The target is phosphoribosyl-AMP cyclohydrolase from Pseudomonadota.

Target sequence: MSAKDIWLNKVKWTDDGLVPVIAQDATNGTVLMFAWMNREALKLTSESGEAVYWSRSRKKLWHKGEESGHVQKVKEIRLDCDEDVVLLKVEQIGGIACHTGRNHCFFQKLEKGNWLVVEPILKDPAEIYKK

Starting minibinder sequence: GLSIAQMAELLHDEDATIGDIERIYAEVKRQLAEARAGGSREDRERASMLRFYRRLYRRRLREARRAARAAQ

Co-folded model of the target and the binder:
């Protein structure tokens, strides 16, 4: 382990070697999404300046937005007070952080016992992934 | 062949020669071509990460070559 990697040890990783991550729009403060990183994902994110996450279901690294062009350009990486949550402040390229074509993934609001969709689809998902 | 984990580890190997980096870069390109020839979701996901590593290793190779020329 090189001296360049010592900072990764500050993070209080889960037993599975993961840290939860909040991605926030660096300009307007919108919470864009929640995801997970393993050690390599966080290292790649720091070194490349683009968000790389860990998919728990697929057990694979995931370069956010690579196929769509909607990458997340990292402005800041912060660690919370308990050192067990990472905050990414990002420029969301293309303005679309959610695979549904919405700006962010928190588009369902609880009202009177129901989950209501309250955020618009800004770009048709079929248009996002066409070549 | 190299795994994604090995590509991540070797990207930061300070002792790598230009020849080492060239061999890794060539292997990343070869694996990317294989992933692109496939059609599965798994192939697309692998290709995505390989394109990312291709960019990182290309940058590293350029930097190593520039440093070597400056030392001549």
């Amino acid at each position: 382990m090189s001296a360049k990697d010592i900072w990764l040890n500050k993070v209080k990783w889960t037993d599975d070697g993961l840290v939860p991550v909040i991605a926030q729009d660096a300009t307007n403060g919108t919470v864009l999404m929640f995801a997970w990183m393993n050690r390599e994902a966080l290292k790649l994110t720091s070194e490349s300046g683009e968000a790389v996450y860990w998919s728990r279901s697929r057990k694979k690294l995931w370069h956010k937005g690579e196929e769509s062009g909607h990458v997340q350009k990292v402005k800041e990486i912060r660690l919370d007070c308990d050192e067990d949550v990472v905050l990414l402040k990002v420029e969301q390229i293309g303005g679309i952080a959610c695979h549904t074509g919405r700006n962010h993934c928190f588009f369902q609001k609880l009202e009177k016992g129901n989950w209501l969709v309250v955020e618009p689809i800004l770009k048709d998902p079929a248009e996002i992934y066409k070549k | 062949g190299l795994s994604i984990a090995q590509m991540a580890e070797l990207l930061h190997d300070e002792d790598a020669t230009i020849g080492d980096i060239e061999r890794i870069y060539a292997e990343v390109k070869r694996q990317l071509a294989e992933a692109r020839a496939g059609g599965s979701r798994e192939d697309r996901e692998r290709a995505s990460m390989l394109r990312f590593y291709r960019r990182l290793y290309r940058r590293r190779l350029r930097e190593a070559r520039r440093a070597a020329r400056a030392a001549q």

All structures and binding effects here are computed, not measured, and may be mistaken.

## Mutant 1

F52L replaces Phe52 in helix 3 of the starting binder, which has no reliable modelled pose. Predicted binding is much stronger, and this mutant becomes the current lead. Leu52 rests against target His63, where it probably fits better than a bulky ring.

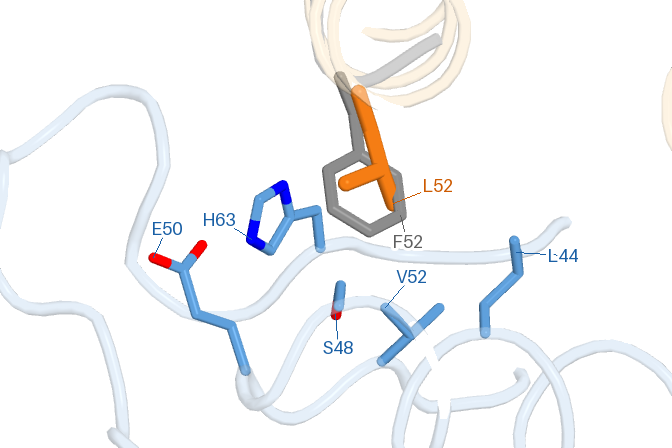
F52L near target Val52 and His63, with the old side chain gray, the new one orange and target residues blue. The close-ups each come from a single predicted structure, whose polar contacts are dashed; the discussion ignores those that don't recur across predictions.

## Mutant 2

H12F changes a loop histidine that contacts target Lys43 and hydrogen-bonds to Glu47; R46D changes an arginine without a steady partner. The pair comes out ahead in the prediction and is carried forward. Phe12 touches target Lys43, Glu47 and now Leu44, while Asp46 grazes target Lys60. Covering hydrophobic Leu44 may help, though neither mutation is tested alone.

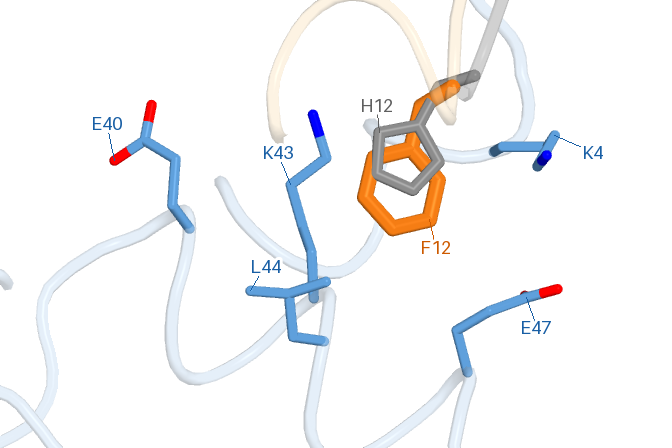
H12F beside target Lys43, Leu44 and Glu47.

## Mutant 3

F12H reverts the ring lying on target Leu44, and S48N replaces the binder serine that hydrogen-bonds to target Glu66. The predicted loss is large. His12 regains its bond to target Glu47 but leaves Leu44, a possible cost. Asn48 bonds to target Glu66 and the His63 backbone, evidently without compensating.

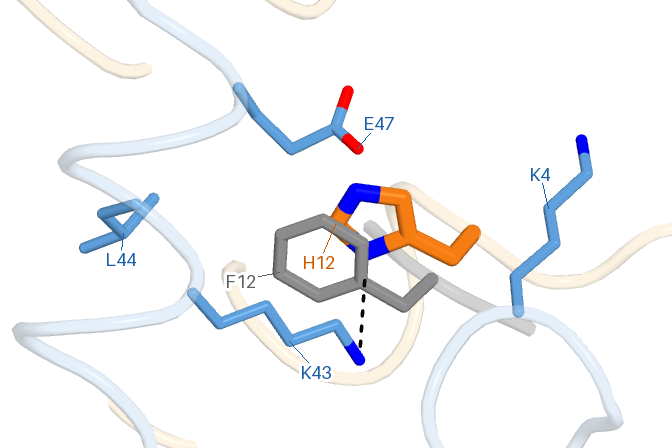
F12H with target Lys43, Leu44 and Glu47.

## Mutant 4

A5N alters a helix 1 alanine with no lasting target contact. Predicted binding is essentially unchanged, and the current lead stays. Asn5 only brushes target Trp54, Lys59 and Leu61, suggesting a peripheral position.

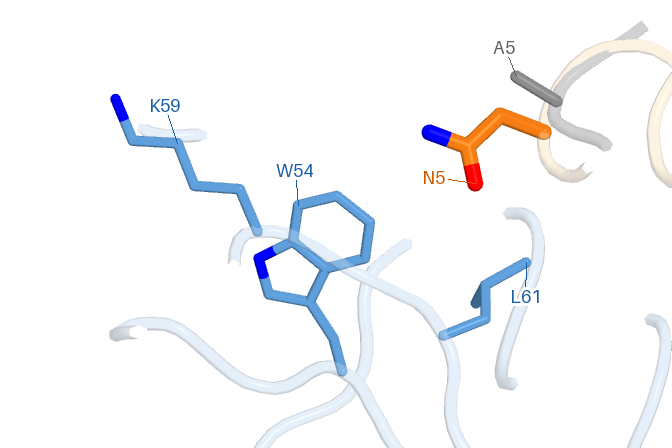
A5N near target Trp54, Lys59 and Leu61.

## Mutant 5

L11F enlarges a leucine that grazes target Leu44, while F12I removes the ring against target Lys43, Leu44 and Glu47. Predicted binding is weaker. Phe11 reaches target Lys43, but Ile12 disengages, so the relocated ring appears to be an incomplete substitute.

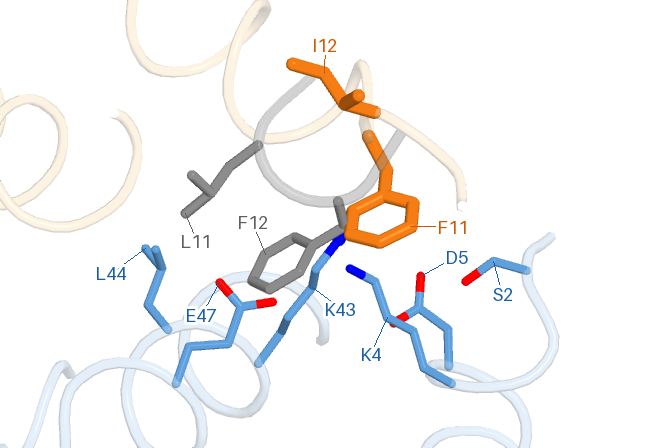
L11F and F12I near target Lys43, Leu44 and Glu47.

## Mutant 6

R41D, E45Y and S48M alter helix 3. Binder Arg41 lies against the like-charged target Arg58, binder Glu45 salt-bridges target Arg58 and Lys60, and binder Ser48 bonds to target Glu66. The mutant falls far behind in the prediction. Asp41 loses contact, while Tyr45 and Met48 settle around target Trp62. Their added packing probably cannot replace the salt bridges and serine hydrogen bond.

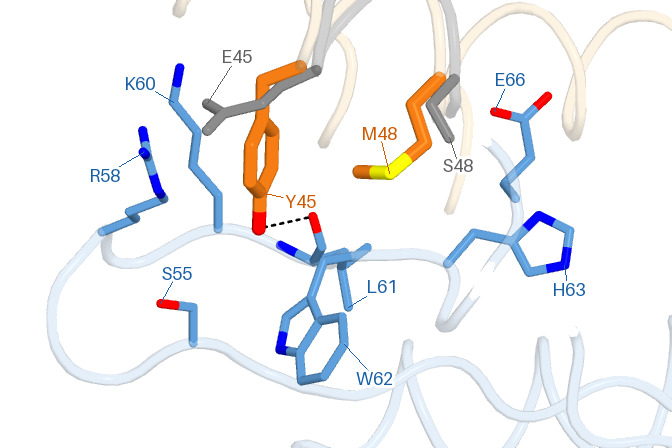
E45Y and S48M among target Arg58, Lys60, Trp62 and Glu66.

## Mutant 7

R41A, E45Y and S48D change the same residues facing target Arg58, Lys60 and Glu66. Predicted binding is much weaker. No reliable pose emerges, but losing salt bridges and placing an acid near target Glu66 are plausible causes.

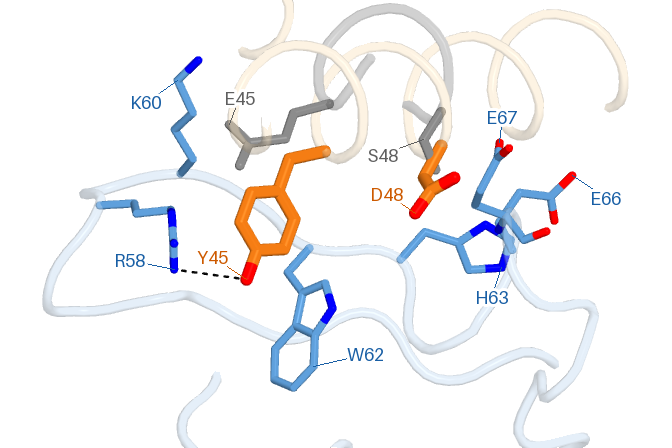
E45Y and S48D with target Arg58, Lys60 and Glu66.

## Mutant 8

E27D shortens a helix 2 glutamate with no steady target partner, and L56N replaces a leucine resting on target Ser48. A large predicted loss follows. Asp27 remains unengaged, Asn56 only skims the target, and binder Arg59 loses its salt bridge to target Glu47. Leucine packing may hold this end of helix 3 in place.

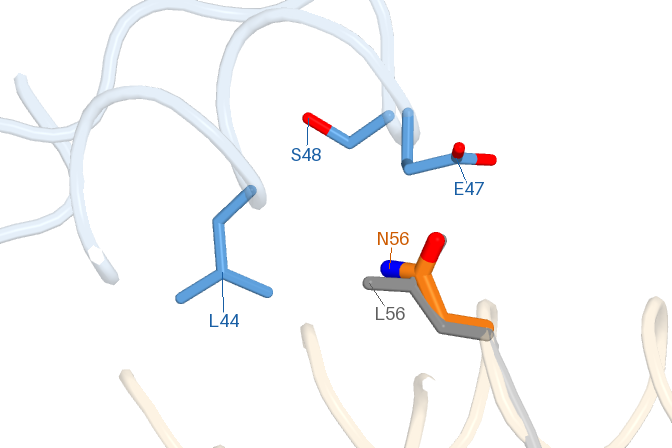
L56N near target Leu44, Glu47 and Ser48.

## Mutant 9

E14D shortens a loop residue touching target Ser2 and Lys4, S48N changes the partner of target Glu66, and E63R reverses an unengaged charge. The combination comes out behind in the prediction. Asp14 and Arg63 form salt bridges with target Lys4 and Glu47 respectively. Asn48 trades target Glu66 for His63, which may outweigh them.

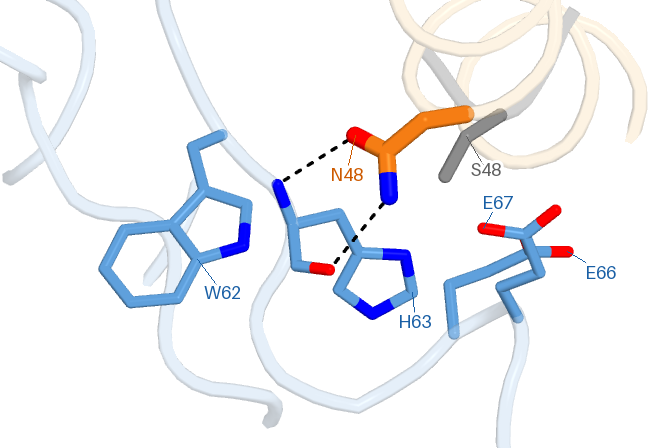
S48N beside target His63 and Glu66.

## Mutant 10

R41D, R44Y and R59I remove arginines that respectively touch target Arg58, graze Glu67, and grip Glu47 by side chain and backbone. Predicted binding weakens sharply. Asp41 and Tyr44 both meet target Lys131, while Ile59 has no stable partner. Losing the hold on target Glu47 is a likely contributor.

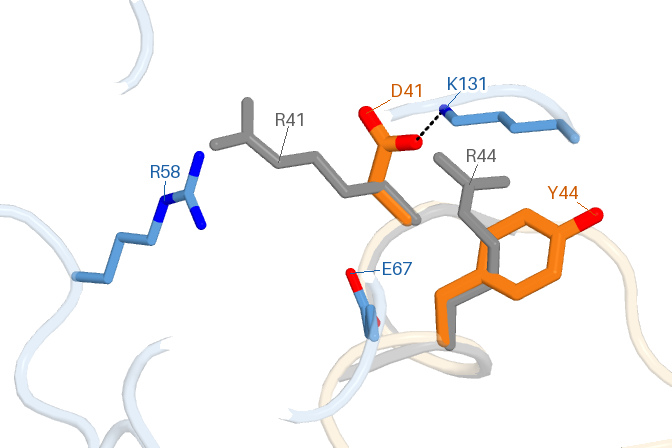
R41D and R44Y with target Arg58, Glu67 and Lys131.

## Mutant 11

R44H, L52S and R59E change the residues facing target Glu67, His63 and Glu47. The result is a large predicted loss, with no dependable pose. Serine presumably gives up leucine's packing, and Glu59 may repel target Glu47.

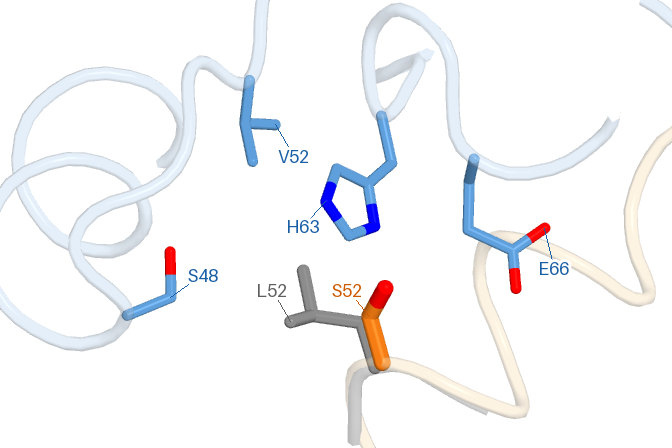
L52S, overlaid on the current lead's pose, near target Val52 and His63.

## Mutant 12

F12Y alters the ring on target Leu44, M49F replaces a methionine nestled against target Leu61, Trp62 and His63, and R51N removes a salt bridge to target Glu66. This mutant trails far behind in the prediction and cannot be placed with confidence. Crowding by rigid Phe49 and the missing charge could both contribute.

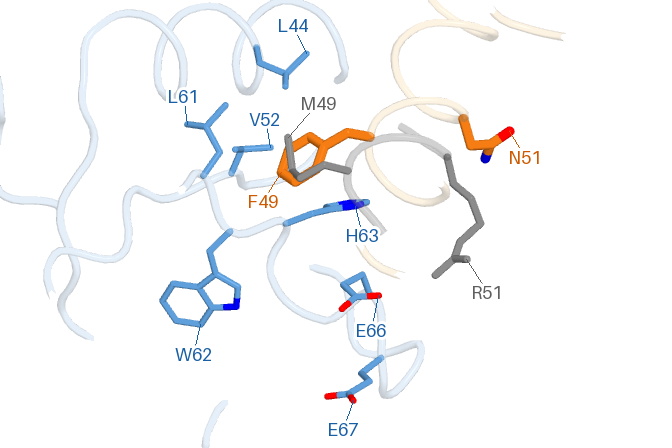
M49F and R51N among target Leu61, Trp62, His63 and Glu66.

## Mutant 13

F12H and L52R replace residues lying on target Leu44 and His63, and R55L removes a salt bridge to target Glu50. Predicted binding is far weaker. The pose is uncertain, but making packing positions polar and a charged position nonpolar probably mismatches this surface.

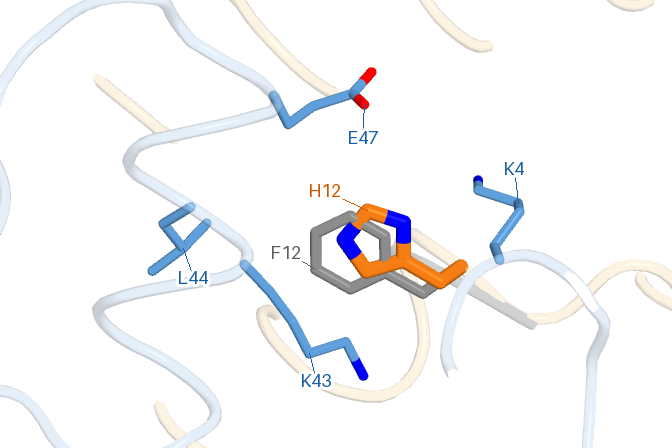
F12H, overlaid on the current lead's pose, near target Lys43, Leu44 and Glu47.

## Mutant 14

Y25L changes an unengaged helix 2 residue, while S48N and L56N change the partners of target Glu66 and target Ser48. The prediction shows a large loss. Leu25 stays unengaged, and Asn48 and Asn56 hydrogen-bond to target Glu67 and Glu47 respectively. Binder Phe12 slips off target Leu44 and other distant contacts change, suggesting a less favorable seating.

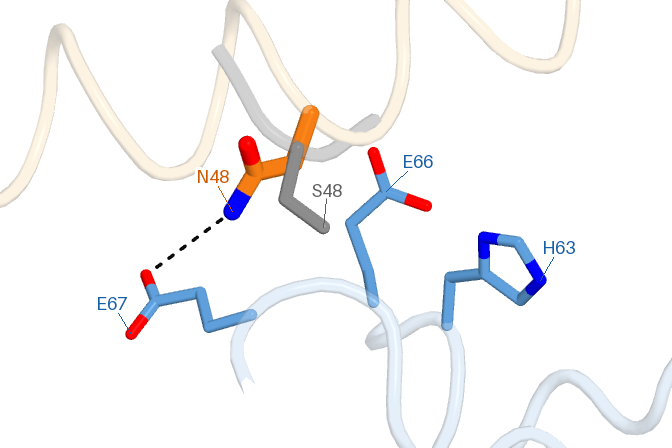
S48N near target His63, Glu66 and Glu67.

## Mutant 15

F12Y alone adds a hydroxyl to the ring touching target Lys43, Leu44 and Glu47. Predicted binding is weaker. Tyr12 keeps the other contacts but leaves Leu44, perhaps because its polar tip shifts the ring off that hydrophobic spot.

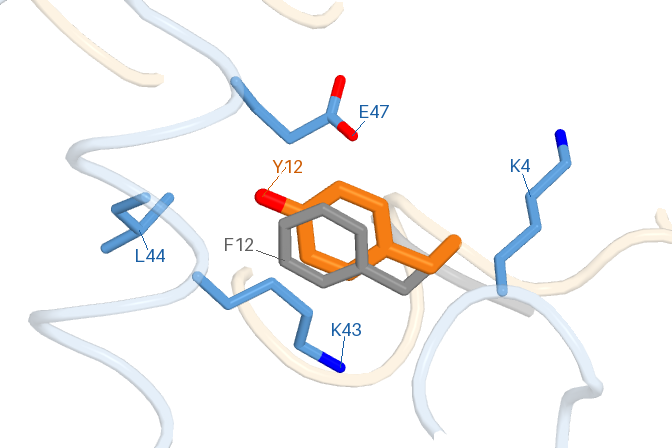
F12Y beside target Lys43, Leu44 and Glu47.

## Mutant 16

S48N alone replaces the serine bonded to target Glu66. It brings a predicted loss. Asn48 instead bonds to the backbone of target His63, and nearby binder residues gain packing. Every mutant carrying Asn48 falls behind, even mutant 3, which keeps the Glu66 bond, so serine's small size may matter too.

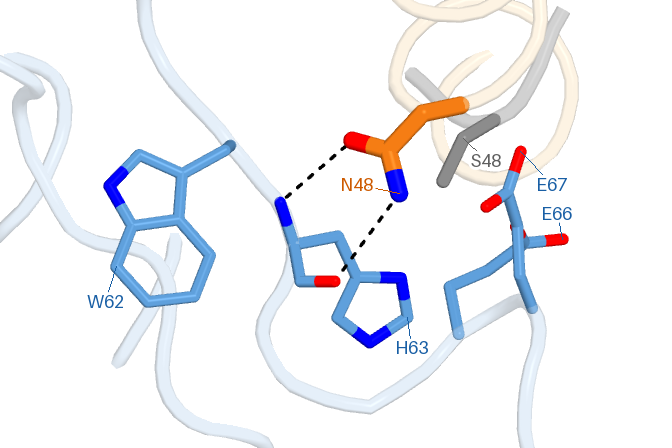
S48N with target Trp62, His63 and Glu66.

## Mutant 17

F12K replaces the ring on target Lys43, Leu44 and Glu47, D46E lengthens a residue grazing target Lys60, and Y53M replaces a tyrosine on target Leu44. The result is a predicted gain and a new current lead. Lys12 touches target Lys4 and salt-bridges Glu47, Glu46 has no steady partner, and Met53 stays on target Leu44. Binder Ala8 now also covers Leu44, and the backbones of binder Ala8 and Glu9 bond to target Lys43. Closer seating of helix 1 may replace the ring's packing, though no single mutation can be credited.

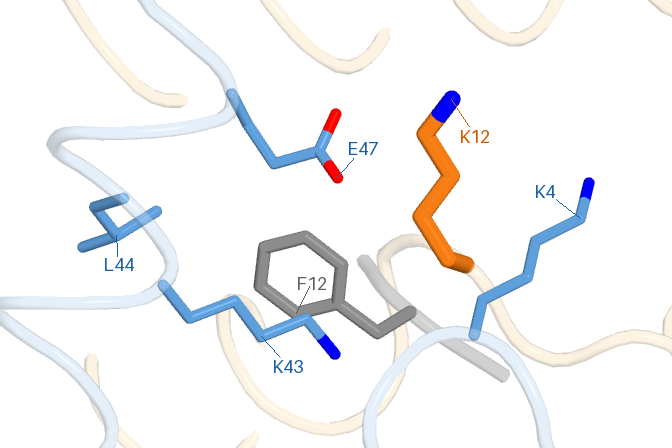
F12K among target Lys4, Lys43, Leu44 and Glu47.

## What the predictions favor

Mutant 17 is the best of the series, with much stronger predicted binding than the start. It carries H12K, R46E, F52L and Y53M.

Final sequence: GLSIAQMAELLKDEDATIGDIERIYAEVKRQLAEARAGGSREDREEASMLRLMRRLYRRRLREARRAARAAQ

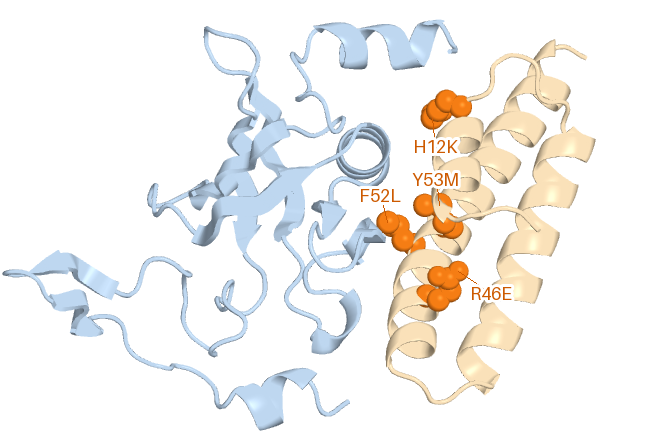
The final complex, with the target pale blue, the binder pale orange and side chains that differ from the start as orange spheres.

Binder helix 3 carries most of the modelled interface. The predictions favor nonaromatic hydrophobic side chains along it: Met49 against target Val52, Leu61, Trp62 and His63, Leu52 on target His63, Met53 on target Leu44, and Leu56 on target Ser48. Of these, only Leu52 is tested alone.

Around this core they favor complementary charges: Glu45 for target Arg58 and Lys60, and Arg51, Arg55 and Arg59 for target Glu66, Glu50 and Glu47 respectively. Binder position 48 does best with a small hydrogen-bond donor, serine. Binder position 12 accepts phenylalanine covering target Leu44, or lysine pairing with target Glu47 when Ala8 supplies that cover.

The predictions disfavor Asn48 and Tyr12 in the binder, along with combinations that make its positions 52 or 56 polar or strip helix 3 of its salt bridges, even when new contacts appear elsewhere.